Biochemist: The target is molybdopterin converting factor subunit 1 from unclassified Euryarchaeota: MMQVQVRLFATYREIVGAGQLAWTLRDGTTVGQLVEAVLAKYPRLVGHGNRMLLAVNHEVVRSESVLREGDEVALLPPVSGGAR

The starting nanobody, numbered sequentially along its chain, is: QVQLVESGGALVQPGGSLRLSCAASGFTVSSSMMRWYRQAPGKEREWVATITPGDGSTAYEDSVKGRFTISRDDARNTVYLQMNSLKPEDTAVYYCAKLVFSRSRYYVHDSWGQGTQVTVSS

Predicted structure:
Amino acid sequence: MMQVQVRLFATYREIVGAGQLAWTLRDGTTVGQLVEAVLAKYPRLVGHGNRMLLAVNHEVVRSESVLREGDEVALLPPVSGGAR
Amino acid sequence: QVQLVESGGALVQPGGSLRLSCAASGFTVSSSMMRWYRQAPGKEREWVATITPGDGSTAYEDSVKGRFTISRDDARNTVYLQMNSLKPEDTAVYYCAKLVFSRSRYYVHDSWGQGTQVTVSS
Repeated sequence: MMQVQVRLFATYREIVGAGQLAWTLRDGTTVGQLVEAVLAKYPRLVGHGNRMLLAVNHEVVRSESVLREGDEVALLPPVSGGAR
Repeated sequence: QVQLVESGGALVQPGGSLRLSCAASGFTVSSSMMRWYRQAPGKEREWVATITPGDGSTAYEDSVKGRFTISRDDARNTVYLQMNSLKPEDTAVYYCAKLVFSRSRYYVHDSWGQGTQVTVSS
């Protein structure tokens, strides 16, 4: 098992009621699998025509990226002209 | 190409039941997070139910818990929403949705079907 921190900004923070959540995962879990677990608990983060950008340790990542103990995963709304 | 076709919407009386179907093509439903949404007249689209990939764990919006059941048939590549004890406030267009991870843009979003109308009135 490993633990990661999920960072939530703007309207995502309002939906969840927190700016950061600790999440316990099996070793070898990908970013996409984490997002699915988060959306299973907080389904309203996606589904209003919005897109969610994925970042780990301040770098934009693909859903297939493997998470490691202590990673900081940011779930971000899109911004005009590109990703953060 | 991902395609989702909802069917089974109808006019029913309060207390009635319906089963909605979402026929999927271009992907495997058991490997995807599949969701049902609904949109009542003049309201925003709202989440109703989720079935997770793999083990098929389910979750429901509070107002439908105990009345609605999401399921899937992997052999038919189809997702269902069984709706029991229907109320007038369940009147809406119901949408099936698949969670999509975009490889080229590093983001996640829903892909939607065209919807099916459910009307509950006496």

Structural biologist: Every structure and binding effect we discuss is a computed prediction, not a measurement.

Biochemist: In the binder's CDR3 loop, F101 rests against target G32, V35, E36 and S63. How would F101D change the interaction?

Structural biologist: It is predicted to weaken it greatly, leaving no reliable binding pose. Aspartate probably suits this spot poorly because it removes a ring that lies against the target's helix and brings negative charge near target E36.

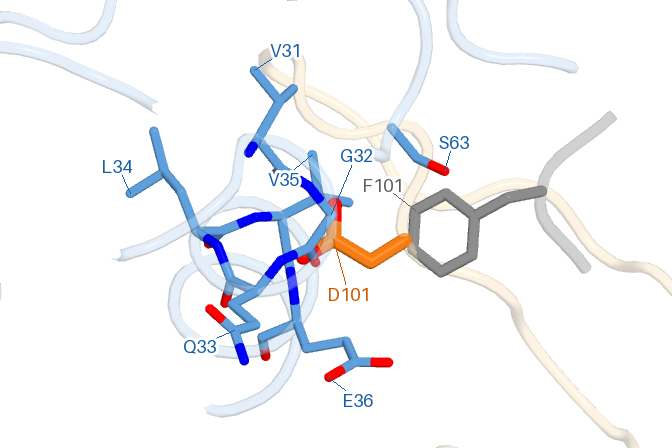
F101D is overlaid on the earlier pose near target G32, V35, E36 and S63, with the old side chain gray, the new one orange and target residues blue. These views use one predicted model apiece and draw its polar contacts as dashes; only those that persist from model to model count as bonds in the text.

Biochemist: Suppose someone swaps in F101S+Y107D, changing that ring and the tyrosine lying against target R51 and L53. Is that an upgrade?

Structural biologist: No, a predicted downgrade. S101 makes no lasting contact, and binder D110 loses its hydrogen bond to target G47. D107 keeps the tyrosine's partners and adds a salt bridge to target R51, which binder H109 now hydrogen-bonds too. Those gains apparently cannot cover the losses.

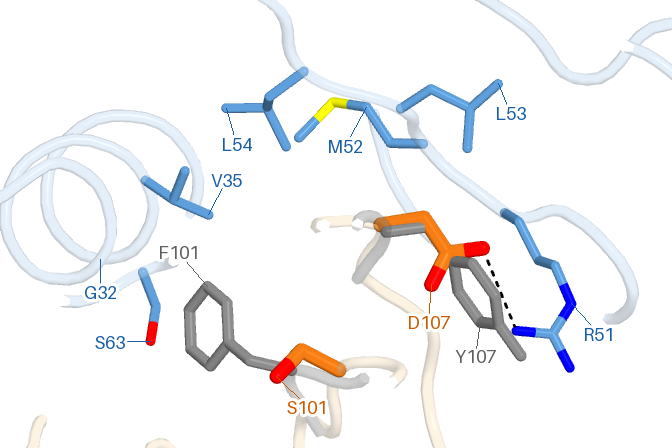
F101S+Y107D is shown with target G32, V35, R51 and L53.

Biochemist: Binder L99 touches target L39, and binder D110 hydrogen-bonds to the backbone of target G47. Would one expect L99Y+D110F to bind less well than the starting design?

Structural biologist: Yes, much weaker binding is predicted, and the model cannot place the mutant with confidence. Two added rings may crowd the interface, though either could be responsible.

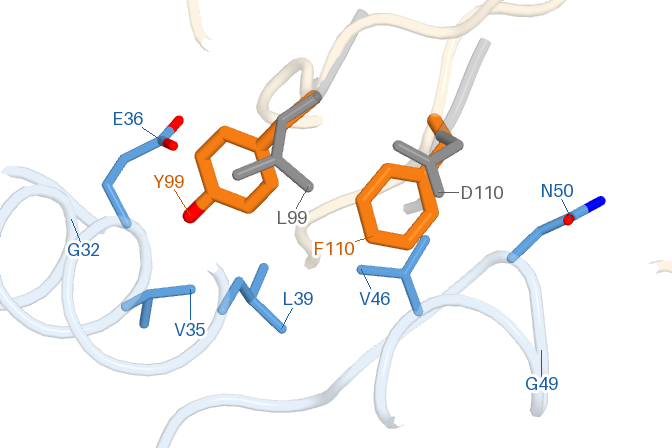
L99Y+D110F is shown with target L39, V46 and N50.

Biochemist: L99I+R103Y alters that same leucine and the arginine forming a salt bridge with target E64. Would this mutant outcompete the starting design?

Structural biologist: No, it is expected to lose by a wide margin, and no dependable pose emerges. Losing the salt bridge could matter, as could isoleucine's different branching beside target L39.

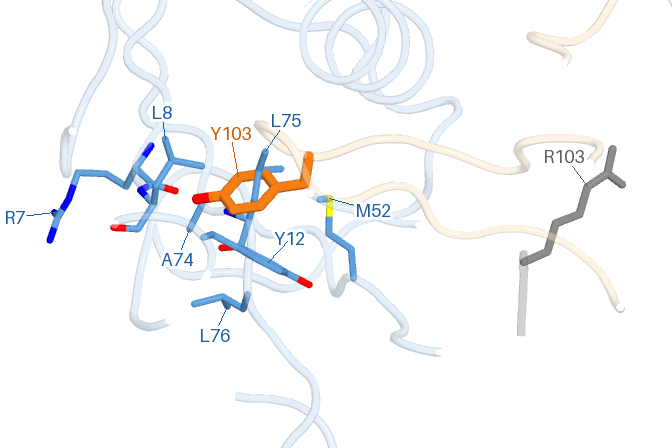
R103Y is overlaid on the earlier pose, with target R7, L8, Y12 and M52 drawn.

Biochemist: Binder Y106 lies against target V60, V61 and R62, and binder V108 against target V35 and M52. Their backbones hydrogen-bond to those of target L54 and M52, respectively. Rate Y106L+V108H: helps, hurts or neutral?

Structural biologist: It hurts badly in the prediction, with no convincing pose. This stretch pairs with a target strand, and I suspect that a bulky, polar histidine or the loss of the tyrosine ring upsets the pairing.

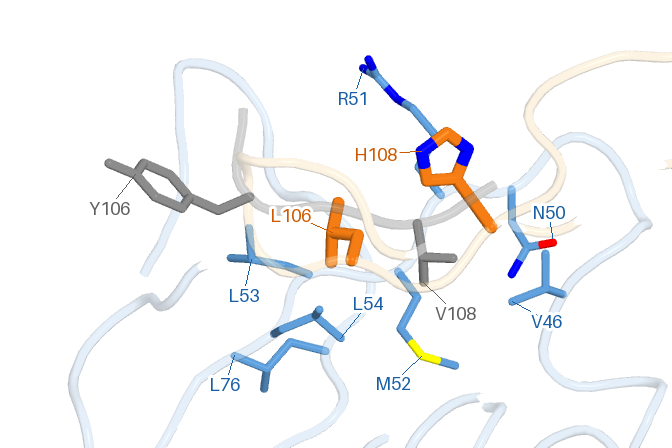
Y106L+V108H is overlaid on the earlier pose near target M52, L53 and L54.

Biochemist: Binder Y107 touches target R51 and L53, and binder H109 also meets that arginine. Would Y107Q+H109Y compromise the binder's hold?

Structural biologist: Unlikely; the hold is predicted to tighten, making this the best design so far. Q107 keeps both contacts and adds a hydrogen bond to target R51, while Y109 lies against the same residue. A polar partner plus an aromatic face plausibly suits arginine, but neither substitution can be credited alone.

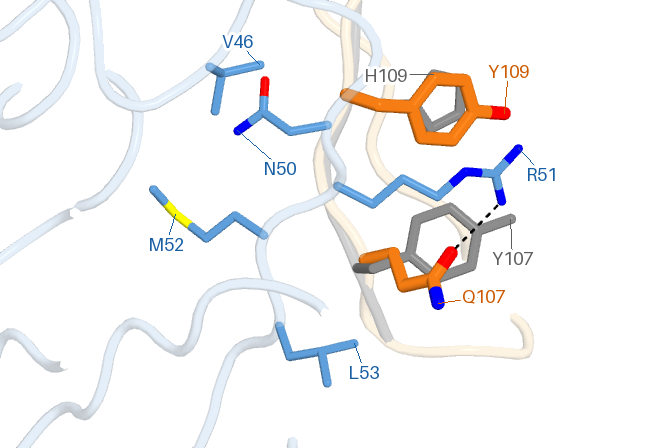
Y107Q+H109Y is shown with target R51, M52 and L53.

Biochemist: In that design, binder S102 has no stable contact, while R103 makes a backbone hydrogen bond to target R62 and a salt bridge with target E64. How would S102D+R103S change the interaction?

Structural biologist: It is predicted to strengthen it, so both substitutions carry forward. D102 forms a salt bridge with target R51, and S103 touches target R62 and hydrogen-bonds to target E64. The loop probably benefits from gaining a charged partner while keeping its old neighbors.

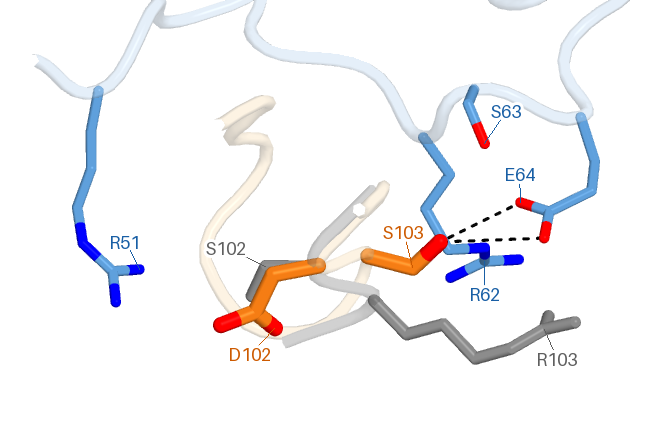
S102D+R103S is shown with target R51, R62 and E64.

Biochemist: Binder V108 now touches target V35 and L54 and still pairs with the backbone of target M52. Suppose someone swaps in V108A. Is that an upgrade?

Structural biologist: Yes, a computed upgrade, and it joins the best design so far. A108 keeps the backbone hydrogen bond but gives up the packing, so the contacts don't explain the gain. Perhaps a smaller side chain lets the strands settle together more comfortably.

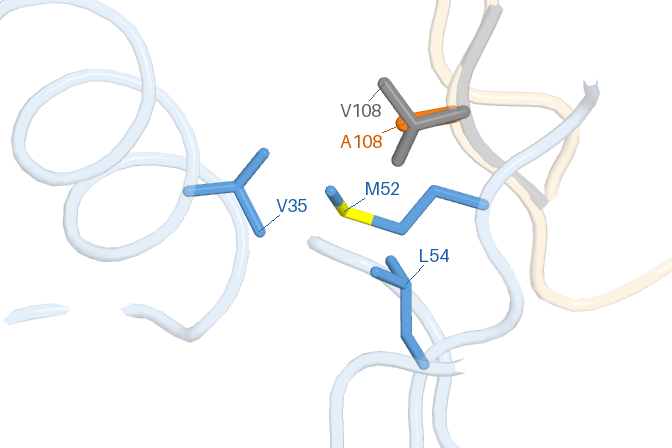
V108A is shown with target V35, M52 and L54.

Biochemist: Binder Y109 leans on target R51, and binder D110 now sits against target V46. Is weaker binding expected from Y109Q+D110Y?

Structural biologist: Yes, far weaker binding is predicted, with no trustworthy pose. Removing one ring may leave target R51 less covered, and adding the other may crowd the target's loop. This pair cannot separate those effects.

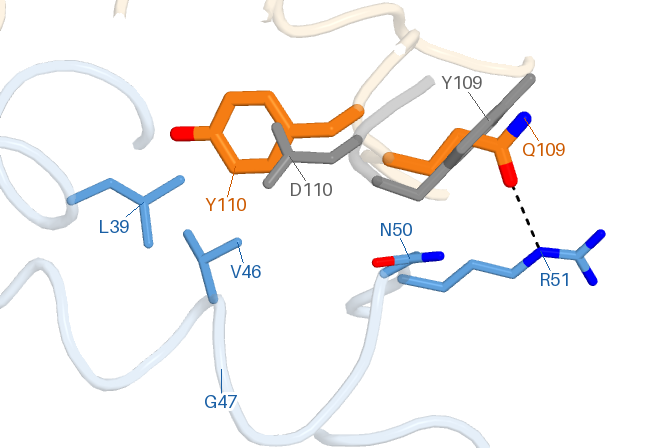
Y109Q+D110Y is shown with target V46, G47 and R51.

Biochemist: Binder F101 contacts target G32, V35 and S63, while Q107 hydrogen-bonds to target R51 and touches target M52 and L53. Would F101P+Q107Y outcompete the best design so far?

Structural biologist: No, it is predicted to lose heavily, and its placement is uncertain. Proline removes the aromatic ring and constrains the backbone, while restoring tyrosine probably sacrifices glutamine's hydrogen bond.

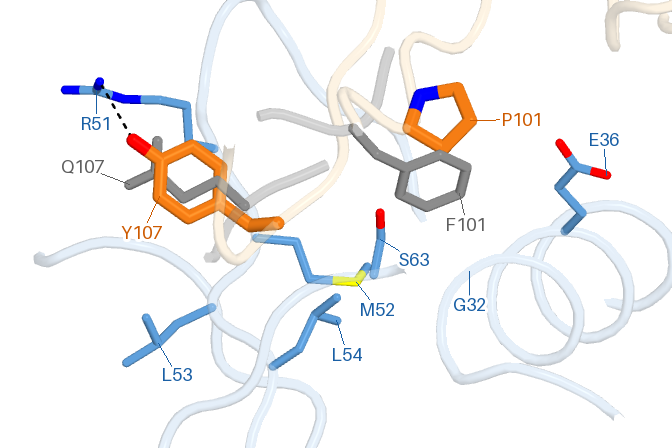
F101P+Q107Y is shown with target G32, R51, L53 and S63.

Biochemist: Take D110Y alone, replacing the aspartate beside target V46. Does it help, hurt or make no difference?

Structural biologist: It hurts predicted binding severely, again without a reliable pose. This substitution is therefore damaging even with binder Y109 intact, possibly because the ring is too large for the site.

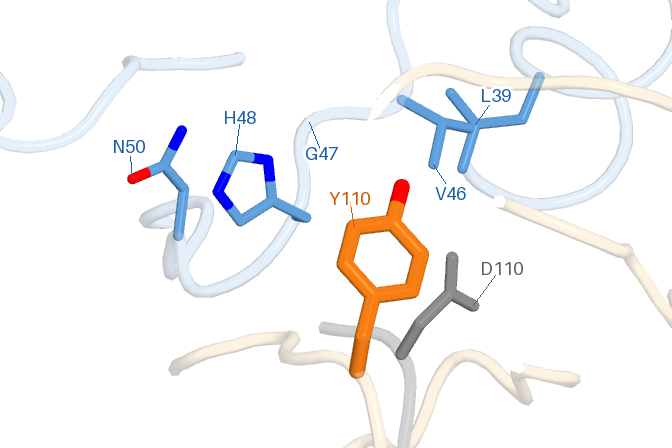
D110Y is shown with target V46, G47 and H48.

Biochemist: Would D110W, at that same contact with target V46, compromise the hold?

Structural biologist: Yes, the modelled hold is much weaker. W110 still touches target V46 and gains a backbone-to-backbone hydrogen bond with target N50. However, binder R35 and Y37 lose their hydrogen bonds to the backbone of target V46, and Y37 leaves target G47. The large ring seems to win one contact by disturbing its neighbors.

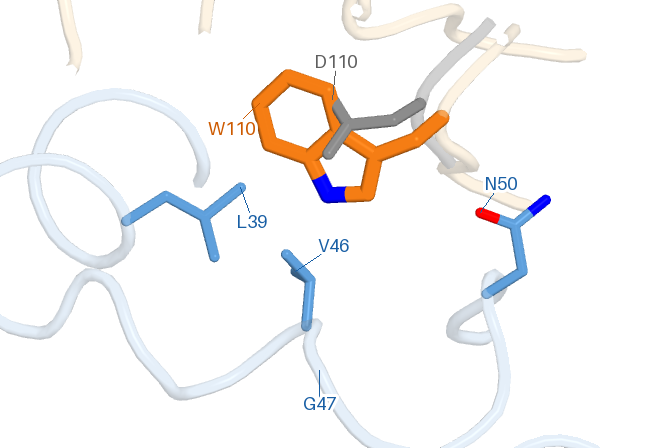
D110W is shown with target V46, G47 and N50.

Biochemist: How would F101L change the interaction, given the phenylalanine's contacts with target G32, V35 and S63?

Structural biologist: It is predicted to weaken it sharply. L101 reaches only target G32, and new hydrogen bonds from binder S103 to target S63 don't compensate. Being hydrophobic appears insufficient here; the ring's breadth probably lets it span the patch.

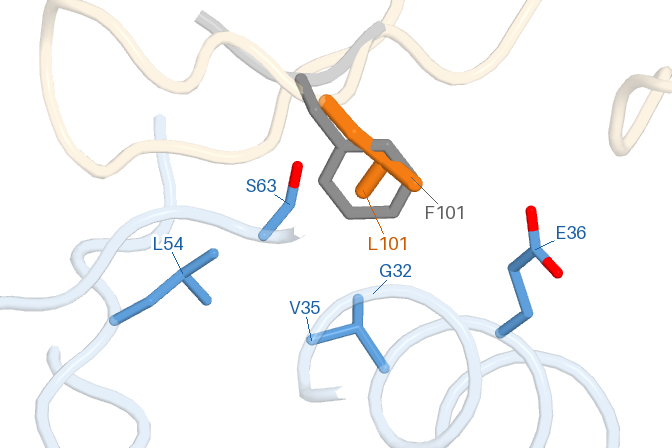
F101L is shown with target G32, V35 and S63.

Biochemist: Suppose someone swaps in Q107W+Y109S, replacing the glutamine bonded to target R51 and the tyrosine lying against it. Is that an upgrade?

Structural biologist: No, a large predicted downgrade. Both new residues touch target R51, and W107 meets target L53, but the hydrogen bond and the contact with target M52 are gone. Binder R45 and W112 pick up contacts with target H48, which apparently cannot offset a poorer fit around the arginine.

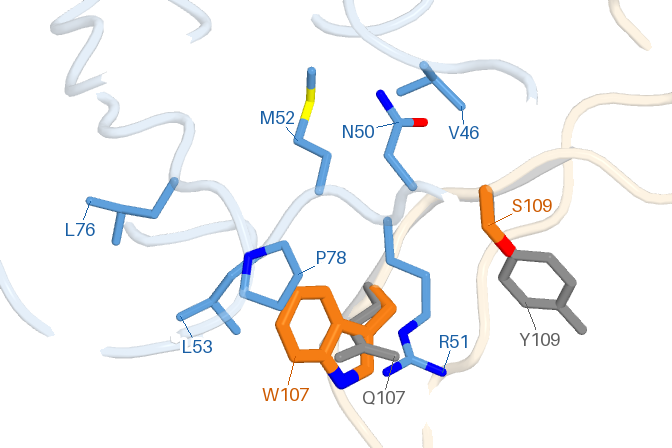
Q107W+Y109S is shown with target R51, M52 and L53.

Biochemist: L99K+Y109R changes the binder's contacts with target L39 and R51. Would one expect it to bind less well than the best design so far?

Structural biologist: Yes, much poorer binding is expected, and no credible pose is found. Lysine would put a charge against a hydrophobic leucine, and arginine would face another arginine. Either mismatch might be enough.

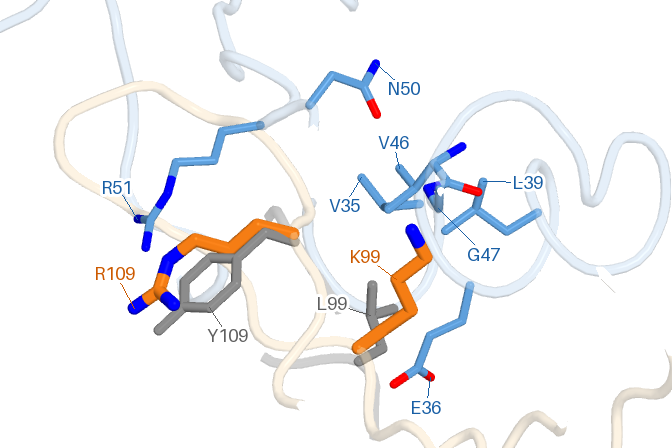
L99K+Y109R is overlaid on the earlier pose near target L39 and R51.

Biochemist: Binder D102 forms a salt bridge with target R51. Would D102T outcompete the best design so far?

Structural biologist: No, it is predicted to fall far behind. T102 only grazes target R51, and binder D110 loses contact with target V46. This suggests that the negative charge matters, since a hydroxyl cannot replace an ion pair.

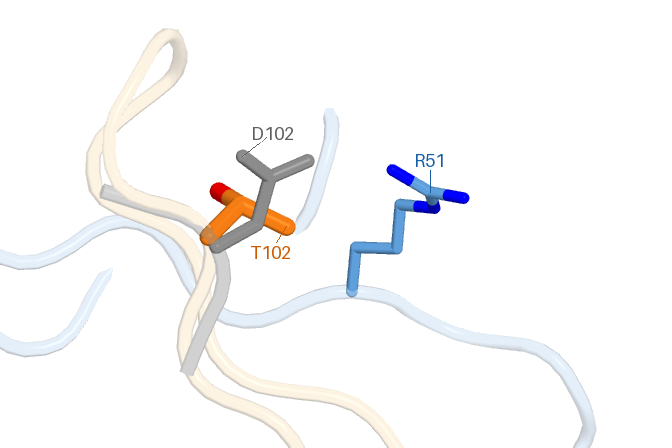
D102T is shown with target R51.

Biochemist: Rate Y109D, which replaces the ring against target R51: helps, hurts or neutral?

Structural biologist: It hurts greatly in the prediction. D109 still touches target R51 but forms no salt bridge. This position probably offers the geometry for a ring to lie against arginine, so opposite charge alone is no substitute.

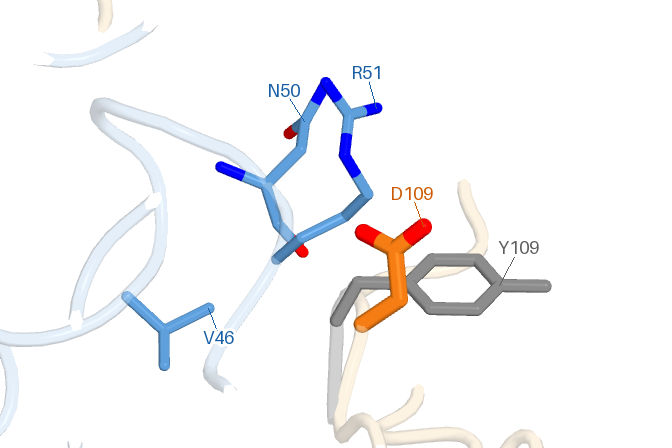
Y109D is shown with target V46, N50 and R51.

Biochemist: Which design comes out best overall?

Structural biologist: The one carrying S102D+R103S+Y107Q+V108A+H109Y. It has a confidently modelled interface and is predicted to bind far better than the starting design. Its sequence is: QVQLVESGGALVQPGGSLRLSCAASGFTVSSSMMRWYRQAPGKEREWVATITPGDGSTAYEDSVKGRFTISRDDARNTVYLQMNSLKPEDTAVYYCAKLVFDSSRYQAYDSWGQGTQVTVSS

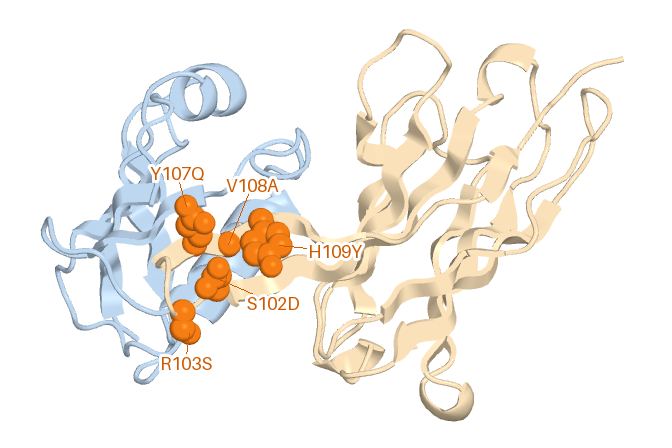
The final complex shows the target in pale blue and the binder in pale orange, with side chains that differ from the start as orange spheres.

Biochemist: What does this target want from a binder?

Structural biologist: The predictions favor a CDR3 that surrounds target R51 with three kinds of side chain: an acid at 102, a hydrogen-bonding glutamine at 107 and an aromatic ring at 109. They also favor phenylalanine at binder 101, against the target's helix, and a small alanine at 108, whose backbone joins that of Y106 in pairing with the target's strand. Serine at binder 103 keeps a polar link to target E64.

Outside that loop, the favored design keeps binder M33 on the helix, W47 against target P43, E61 paired with target R44, and R35 and Y37 bonded to the backbone of target V46, though none is substituted here. Binder L99 and Y106 also stay, but they change only in pairs, so their individual importance is less certain.

The predictions argue against large aromatics at binder 110, against giving up the ring at 101 or 109, and against removing the charge at 102. They also show that a new contact can come with a worse design when existing ones are lost.